A glutamate stands out from an alanine-rich helix on the target, an antibiotic biosynthesis monooxygenase from Actinomycetes. Its long, charged side chain offers a binder a polar foothold on an otherwise low-lying surface. The binder here is a nanobody, numbered sequentially along its chain, as is the target.

Target sequence: MTHAGLWTVLEHRVEGDDAQRALIDALAVVHERWLPRFPGYHSTQFLASPDGRRVLSIVRWTSEADLASFEASGDHQAVMADVEAALATVPGLLDANLSRFHPVRQVQALTDPTRP

Starting nanobody: QVQLVESGGGLVQAGGSLRLSCAASGSGGGFTAMGWYRQAPGKQRELVAVIVRGDIIIYADSVEGRSTISSDNAKNTVYLQLSSLKPEDTAVYYCNAREYGKDGDGPIHAYWGQGTQVTVSS

This is the structural model for those sequences.
Amino acid sequence: MTHAGLWTVLEHRVEGDDAQRALIDALAVVHERWLPRFPGYHSTQFLASPDGRRVLSIVRWTSEADLASFEASGDHQAVMADVEAALATVPGLLDANLSRFHPVRQVQALTDPTRP
Amino acid sequence: QVQLVESGGGLVQAGGSLRLSCAASGSGGGFTAMGWYRQAPGKQRELVAVIVRGDIIIYADSVEGRSTISSDNAKNTVYLQLSSLKPEDTAVYYCNAREYGKDGDGPIHAYWGQGTQVTVSS
């Protein structure tokens, strides 16, 4: 079975709601500026935990090879510099953890395409 | 265990200069970024300068043109030269380093020094 893509999941711990929002806003600017330019980039989702203490940044790539090409590109260092600059502006930023996953299976809700 | 040791702070007259040093020990994989932040009494900690991946440098607007950050990667040491100092530069200056795991996966560590006081008198 060939895996269709690769997702990176970056979890940041932060001190509260203000840091959570500031982090998402700062990272979104960097993602919007750079990532849509790269082949295989699908999307970024930012998730905020209800307790105000965590942010997930989920980047979906259509293939592992496309992510590897981005990481090897001449622009990669500039993107990472913009990320670090964005992180530097967030008061209350704590630690983080990066994980990588292959999407394997999705179960969908039933949709009702009809109306009375 | 990573430890950051700052030095070079002190009292200086307005218009003067200081050079801060931060030596890192215990790194297993090298730092993605090293830099300096500062916190004045009653204010939030703010960026001063950071070096990302050895060559890309970012300065806060408040110190641009009056500061120079540099690194000695062989010694895992970062330096901040502050010049044309003003009383509003008075703060505790903190060294910061960020380290990713070897394969990119896993914890991304942020390390802070204990801080060094810079006091600028008029």

All the structures and outcomes that follow are computed predictions, plausible but never checked by measurement.

The glutamate is Glu84. At the start, the nanobody's CDR1, CDR2 and framework rest against its helix, while CDR3 both meets Glu84 and pairs with the target strand carrying Ala96 and Leu98. Every mutation is in the nanobody, and each mutant is compared with the parent sequence, the best design up to that point.

## Arg98→Lys/Tyr100→Arg

Both CDR3 residues meet the target's Glu84, Arg98 through a salt bridge and Tyr100 through a hydrogen bond. The mutant scores below the parent sequence and cannot be placed reliably. Positive charge near Glu84 is apparently not enough; side-chain geometry may matter too.

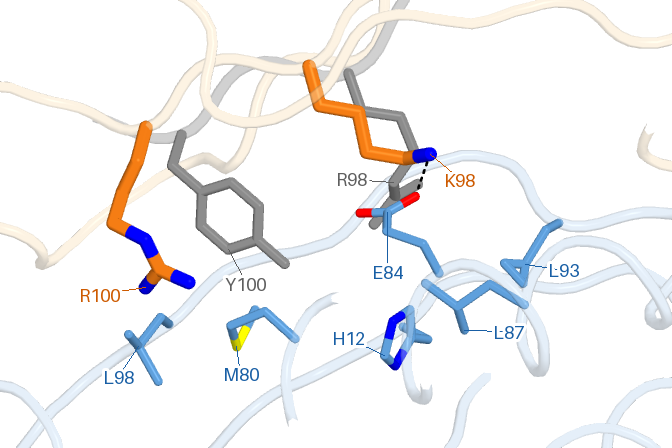
Arg98→Lys/Tyr100→Arg near target Met80, Glu84 and Leu87, with old side chains gray, new ones orange and target residues blue. Each close-up shows one of several predicted models, with close polar atoms joined by dashes; some don't hold up in repeat predictions, and the text doesn't count them.

## Ile56→Leu

Ile56, in CDR2, rests on the target's Ala81. The ranking hardly moves, and isoleucine stays. Leucine makes the same contact, suggesting that this spot cares little where the side chain branches.

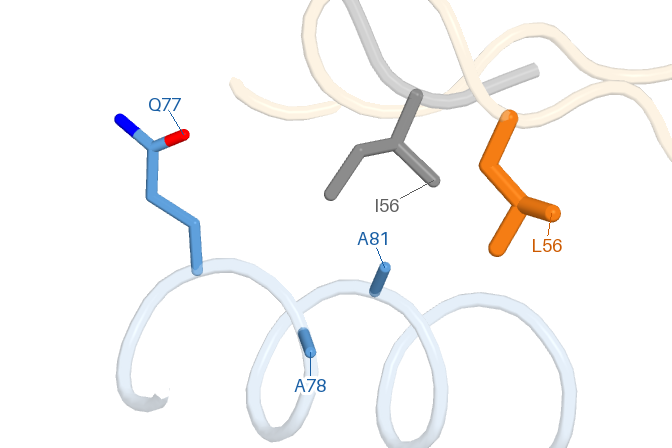
Ile56→Leu beside target Gln77, Ala78 and Ala81.

## Arg53→Val/Asp103→Val/Gly106→Lys

Arg53 in CDR2 grazes the target's Gln77. In CDR3, Asp103 has no lasting partner, and Gly106 forms a backbone hydrogen bond with target Leu98. Predicted affinity decreases, and the pose becomes uncertain. Lysine may disturb that backbone pairing, but the other mutations could equally be responsible.

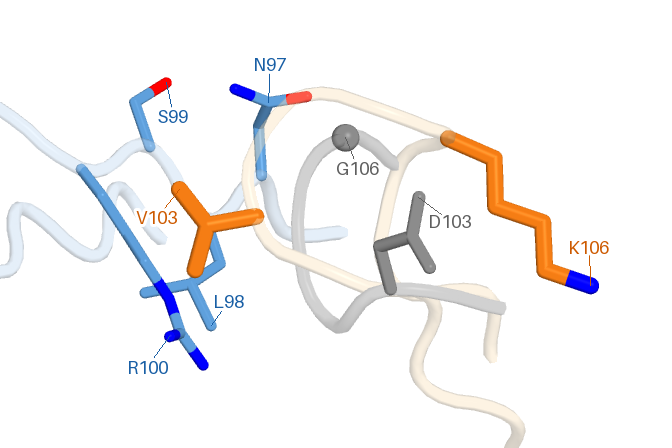
Gly106→Lys/Asp103→Val laid onto the parent pose, near target Asn97, Leu98 and Arg100.

## Tyr100→Ser/Ile108→Leu

Tyr100 hydrogen-bonds to the target's Glu84, while CDR3's Ile108 lies against target Ala96 and pairs with its backbone. This mutant comes out level in the prediction and is not adopted. Serine loses steady contact, and leucine does what isoleucine did. The tyrosine's hydrogen bond looks dispensable, unless leucine masks its loss.

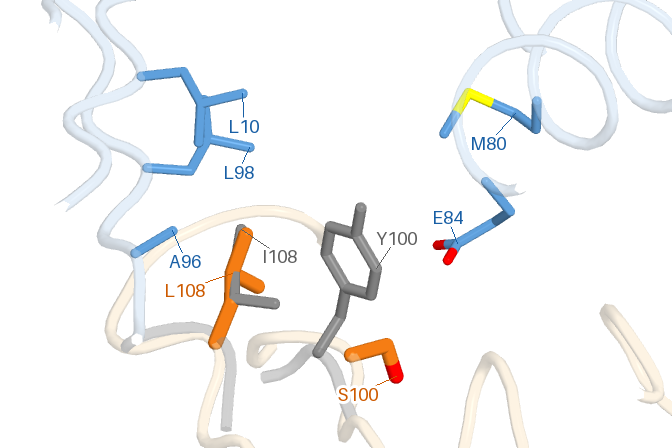
Tyr100→Ser/Ile108→Leu near target Glu84, Ala96 and Leu98.

## Asp105→Gly

Asp105 in CDR3 lies against the target's Arg100 and forms a salt bridge with it. The mutant ranks lower, with no dependable pose. Glycine removes the charge pair and loosens the loop, and either could account for the drop.

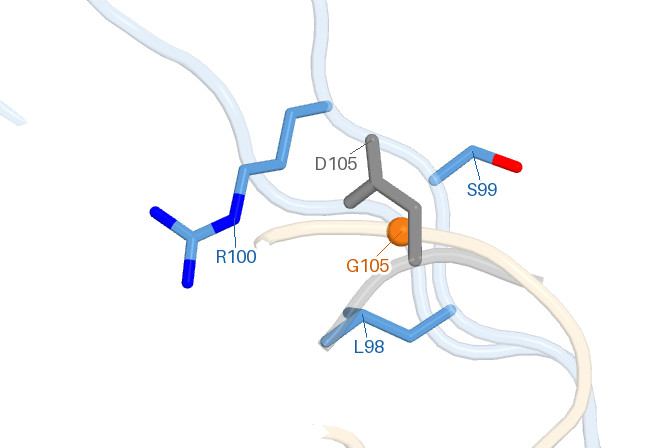
Asp105→Gly beside target Leu98, Ser99 and Arg100.

## Val52→Pro

Val52 in CDR2 sits against Ala81 and Glu84 on the target helix. Predicted affinity decreases sharply, and no clear binding mode emerges. Proline lacks a backbone NH and restricts the chain, so it probably distorts CDR2 where it meets the helix.

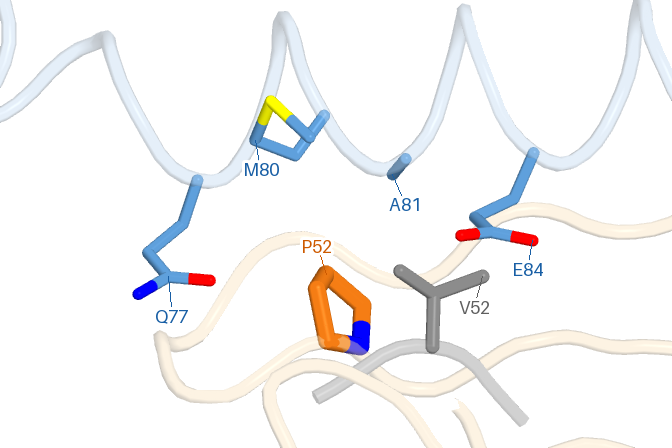
Val52→Pro near target Met80, Ala81 and Glu84.

## Ile56→Arg

Ile56 offers only a nonpolar contact with the target's Ala81. The mutant scores above the parent sequence and replaces it. Arginine forms a salt bridge with the neighboring target residue, Asp82. Since leucine made no difference here, reaching that acid with a long, positive side chain is the likely benefit.

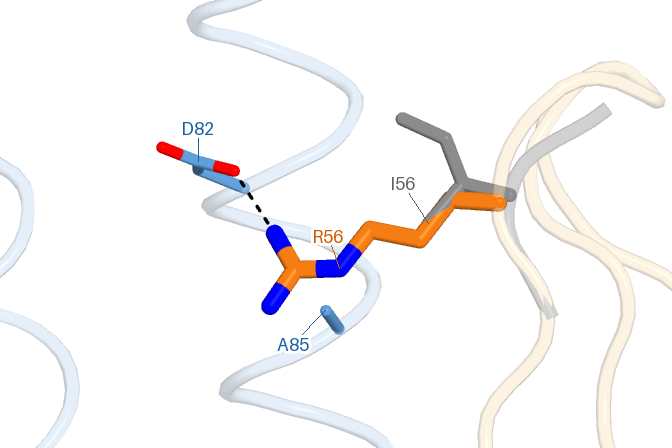
Ile56→Arg near target Asp82 and Ala85, with the old binder laid onto the new pose.

## Thr32→Lys/Tyr100→Phe/Gly106→Asn

In the new parent sequence, CDR1's Thr32 hydrogen-bonds to target Glu84, Tyr100 leans on target Met80, and Gly106 still pairs with target Leu98. The mutant falls far behind in the prediction and has no trustworthy pose. Serine was tolerated at 100, so suspicion leans toward the bulky lysine or the altered backbone preferences at 106.

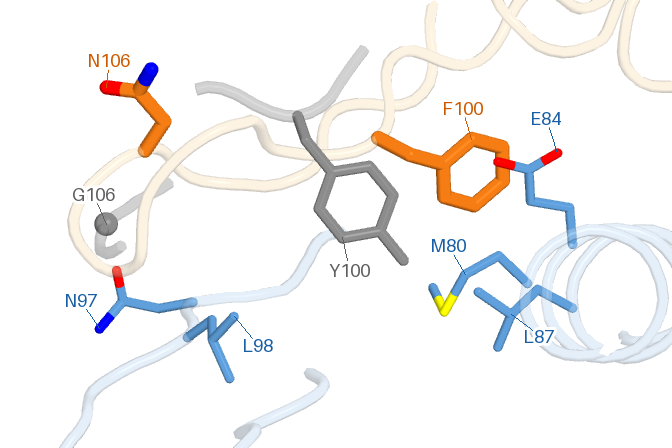
Tyr100→Phe/Gly106→Asn near target Met80, Glu84 and Leu98.

## Asp105→Lys/Pro107→Val

Asp105 holds its salt bridge to the target's Arg100, and CDR3's Pro107 only brushes target Ala96 and Asn97. The pair ranks lower. Lysine makes just a glancing contact with target Leu98, and valine engages no more than proline did. In this setting, the salt bridge seems to be lost with nothing in return.

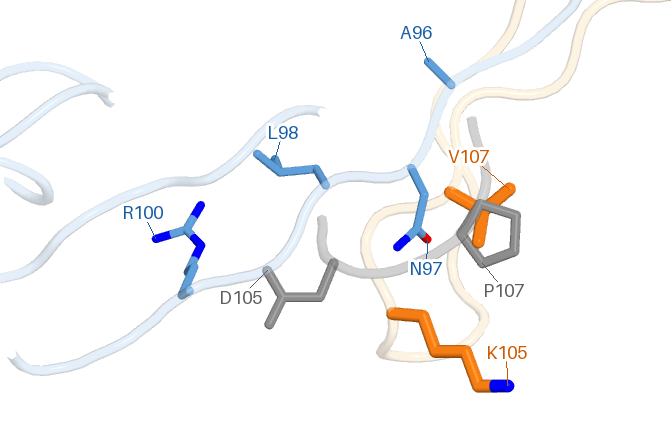
Asp105→Lys/Pro107→Val beside target Ala96, Asn97, Leu98 and Arg100.

## Arg56→Tyr/Gly106→Leu

Arg56 supplies the salt bridge to target Asp82, and Gly106 the backbone bond to target Leu98. The mutant scores far below the parent sequence, and its placement is unresolved. Tyrosine cannot form a salt bridge, which probably contributes, though leucine's share is unknown.

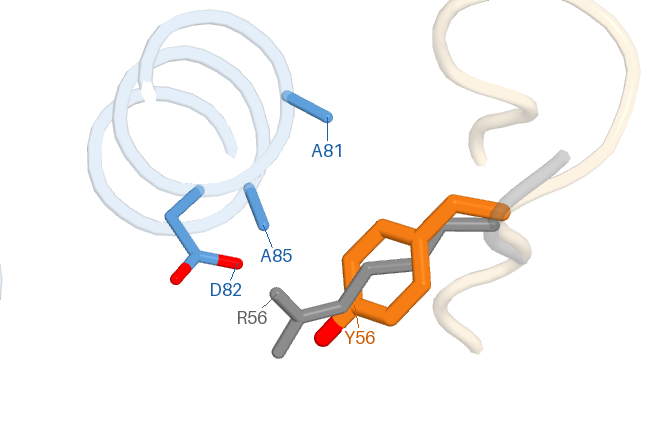
Arg56→Tyr laid onto the parent pose, near target Ala81, Asp82 and Ala85.

## Arg98→Asn/Asp105→Asn/Gly106→Asp/Ile108→Val

These CDR3 residues contact the target's Glu84, Arg100, Leu98 and Ala96, respectively. Predicted affinity decreases steeply, and the model cannot settle on a complex. The asparagines neutralize the nanobody's side of both CDR3 salt bridges, plausibly weakening its hold on helix and strand together.

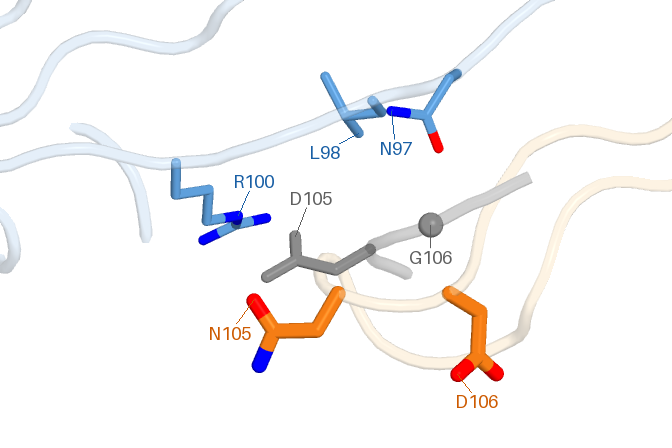
Asp105→Asn/Gly106→Asp beside target Asn97, Leu98 and Arg100.

## Val52→Leu/Lys102→Tyr/Ile108→Leu

Val52 touches the target's Ala81 and Glu84, Ile108 lies on target Ala96, and CDR3's Lys102 has no regular partner. The mutant comes out ahead in the prediction, and all three mutations carry forward.

Tyr102 settles against the target's Leu10, Met80 and Val83. Leu52 covers target Glu84 and Ala85, while Leu108 keeps the old contacts. The framework shifts too: Tyr37 meets target Pro91, Gln44 hydrogen-bonds to target Asp18, and Arg45 pairs with target Glu15, while the nanobody's Ala33 and Leu47 lose their packing on the helix. An aromatic ring on a hydrophobic patch is an appealing explanation, but its effect is not isolated.

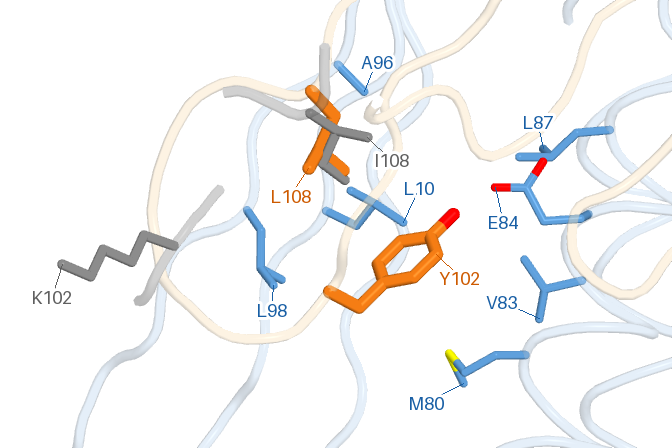
Lys102→Tyr/Ile108→Leu near target Leu10, Met80, Val83 and Ala96.

## Val50→Glu/Arg56→Gly/Asp105→Ser/Leu108→Gly

CDR2's Val50 rests on target Ala88, Arg56 and Asp105 pair with target Asp82 and Arg100, and Leu108 covers target Ala96. The mutant ranks much lower and yields no convincing pose. Stripping away salt bridges and packing while putting an acid against a nonpolar surface is probably too much at once.

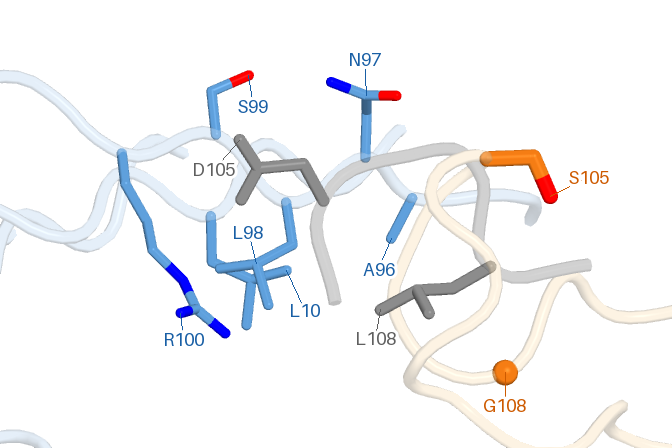
Asp105→Ser/Leu108→Gly laid onto the parent pose, near target Ala96, Leu98 and Arg100.

## Thr32→Ser/Pro107→Val

Thr32 hydrogen-bonds to the target's Glu84, and Pro107 skims target Ala96 and Asn97. The mutant scores well below the parent sequence. Serine keeps the hydrogen bond, and valine still only grazes the strand. The nanobody's Tyr100, however, leaves target Leu93, Leu94 and Ala96 for Glu84. That rearrangement may matter, as contacts at the mutated positions do not explain so large a drop.

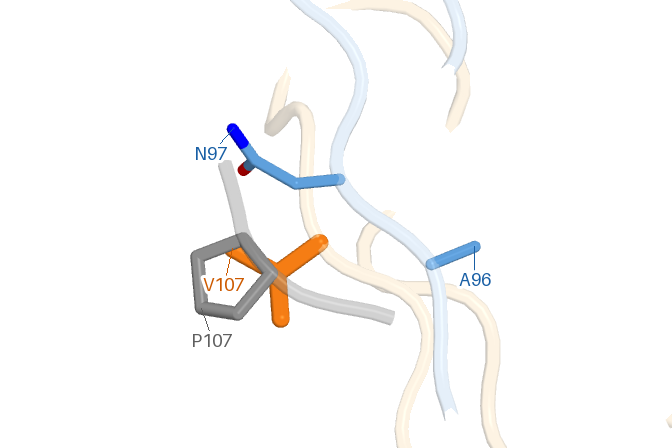
Pro107→Val beside target Ala96 and Asn97.

## Ala33→Gln/Ile58→Met/Asp105→Lys/Gly106→Arg

Ala33 in CDR1 is in faint contact with target Glu84, and Ile58 in CDR2 rests on target Ala85. Asp105 lies along target Ser99 and Arg100, keeping its salt bridge, while Gly106 pairs with target Leu98. Predicted affinity increases, making this the parent sequence.

Gln33 reaches target Ala88 and Met58 stays on Ala85, but Lys105 and Arg106 have no stable partners. The nanobody's Arg53 now forms a salt bridge with Glu84, as its Thr32, Leu52 and Arg98 lose contacts there, and Arg56 adds a hydrogen bond to the backbone of target Ala81. A better fit on the helix may outweigh the losses along the strand. In this context, neither Asp105 nor Gly106 is essential.

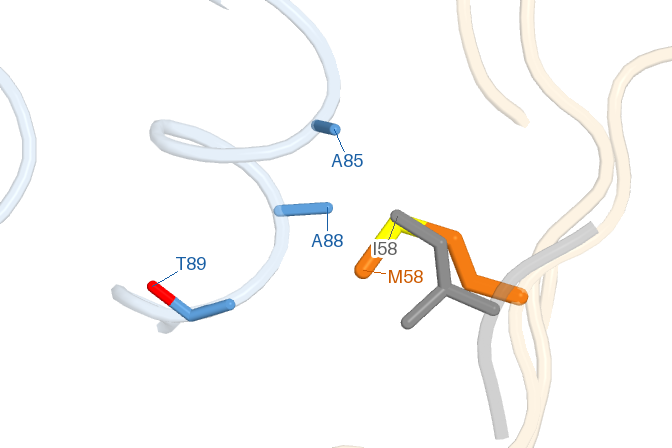
Ile58→Met beside target Ala85, Ala88 and Thr89.

## Asp103→Ser

Asp103 has only a fleeting contact with the target's Leu98. The mutant comes out behind in the prediction. Serine has no steady partner, and the nanobody's Pro107 moves against target Ala96. These contacts do not explain the decline; aspartate may help shape the loop.

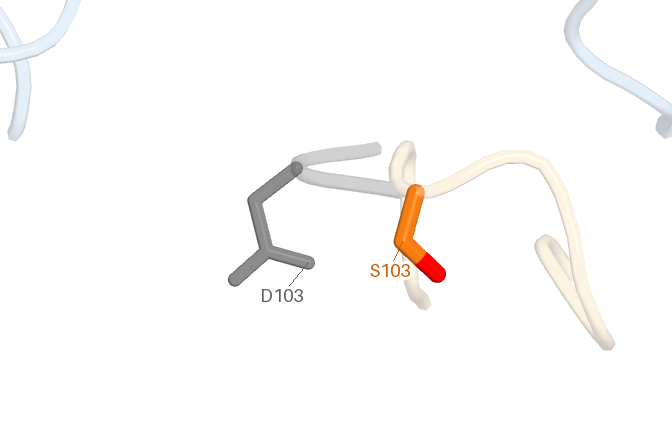
Asp103→Ser with the old binder laid onto the new pose and no target residue close enough to draw.

## Arg56→Lys/Arg98→Val/Tyr102→Val

Arg56 engages the target's Ala81 and Asp82. Arg98 now hydrogen-bonds to the backbone of target Leu87 and Val90 and lies on Leu93. Tyr102 sits among target Leu10, Met80, Val83 and Leu87, hydrogen-bonding to His12. The mutant ranks far lower, with its pose in doubt. Lysine keeps the charge, but the short valines can supply neither side-chain hydrogen bonds nor the same reach, a likely source of the loss.

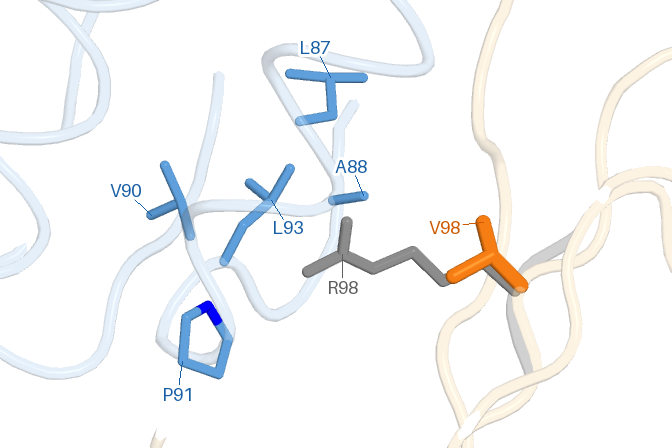
Arg98→Val laid onto the parent pose, near target Leu87, Val90 and Leu93.

## Pro107→Val/Ala110→Val

Pro107 remains loosely against target Ala96 and Asn97, while CDR3's Ala110 pairs with the backbone of target Leu94. The mutant scores above the parent sequence, and both mutations are kept.

Val107 hydrogen-bonds to the backbone of target Ala96 and packs against Ala96 and Leu98, and Val110 rests on target Leu94. The nanobody's Lys105 now pairs with the backbone of target Leu98, and Arg106 forms a salt bridge with target Asp95, although Gln33, Arg53 and Arg56 give up some helix contacts. Valine suits strands and has the backbone NH that proline lacks. Yet Pro107→Val appeared in two losing mutants, so any benefit probably depends on its neighbors.

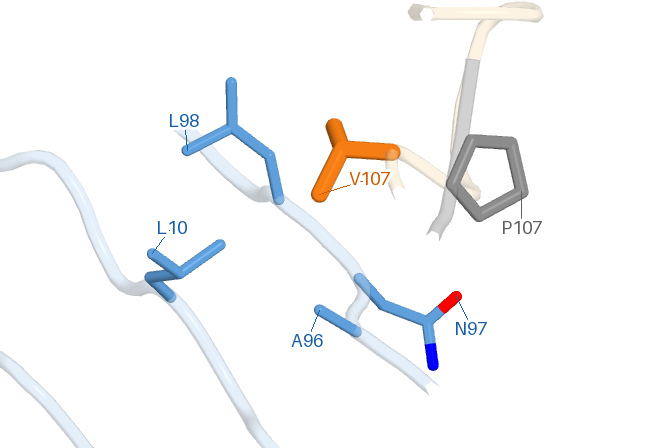
Pro107→Val near target Leu10, Ala96, Asn97 and Leu98.

## Met58→Leu/Tyr100→His/Lys105→Gly/Leu108→Pro

Met58 and Tyr100 lie on the target's Ala85 and Glu84. Lys105 touches target Asn97 and pairs with Leu98, while Leu108 covers target Leu93, Asp95 and Ala96. Predicted affinity decreases greatly.

Leu58 keeps its contact, but His100 disengages, and Gly105 and Pro108 only skim the strand. The nanobody's Tyr102 gains contacts with target Leu10 and His12, yet Arg106 loses its salt bridge and Val107 its backbone bond. Glycine and proline both tend to disrupt strands, so they probably unzip the pairing.

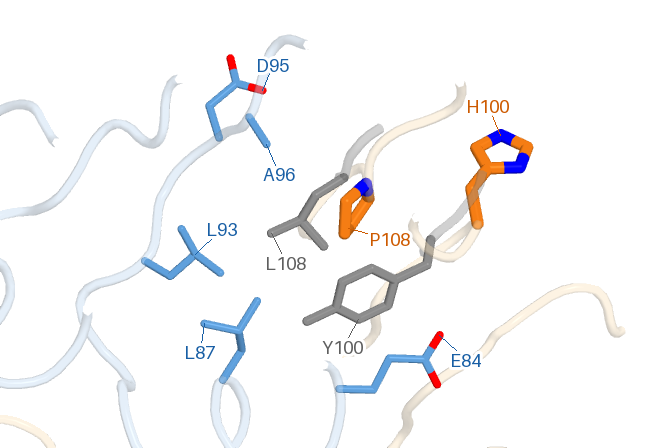
Leu108→Pro/Tyr100→His near target Glu84, Leu93, Asp95 and Ala96.

## What the predictions favor

The best design is the Pro107→Val/Ala110→Val mutant, which also inherits Ala33→Gln/Val52→Leu/Ile56→Arg/Ile58→Met/Lys102→Tyr/Asp105→Lys/Gly106→Arg/Ile108→Leu. It ranks far above the starting nanobody, with a confidently modelled interface.

Final sequence: QVQLVESGGGLVQAGGSLRLSCAASGSGGGFTQMGWYRQAPGKQRELVAVILRGDRIMYADSVEGRSTISSDNAKNTVYLQLSSLKPEDTAVYYCNAREYGYDGKRVLHVYWGQGTQVTVSS

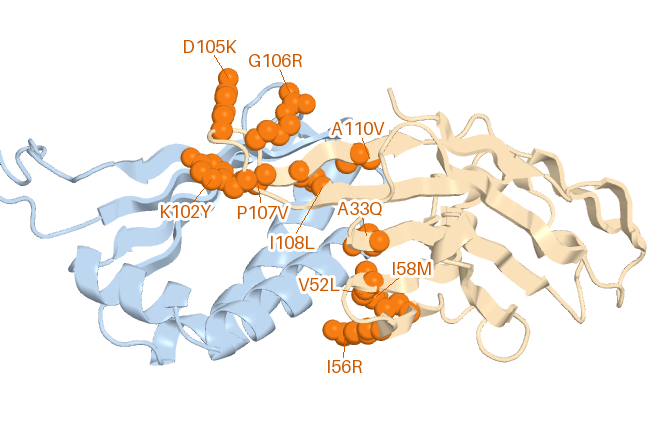
The whole final complex, with the target pale blue, the binder pale orange and side chains that differ from the start as orange spheres.

On the helix, the predictions favor arginines facing the target's acids: binder position 56 for Asp82, the one gain traced to a single mutation, and 53 for Glu84. Nonpolar side chains at 52 and 58 cover target Ala85, and the binder's Arg98 hydrogen-bonds to the backbone at the helix's end. The framework's Tyr37, Arg45 and Trp112 surround target Pro91, while its Gln44 reaches target Asp18.

Along the target's Leu94 to Leu98 strand, they favor a CDR3 that pairs backbones through 105 and 107, presents arginine at 106 to target Asp95, and packs with valine or leucine at 107, 108 and 110. A tyrosine at 102 can cover nearby hydrophobic residues. Most of these choices arrived in groups and are best treated as a set.

The predictions argue against proline at binder position 52, glycine at 105 and serine at 103. With less certainty, since other mutations came along, they also disfavor replacing the binder's Arg56 or Arg98, or putting glycine or proline at 108.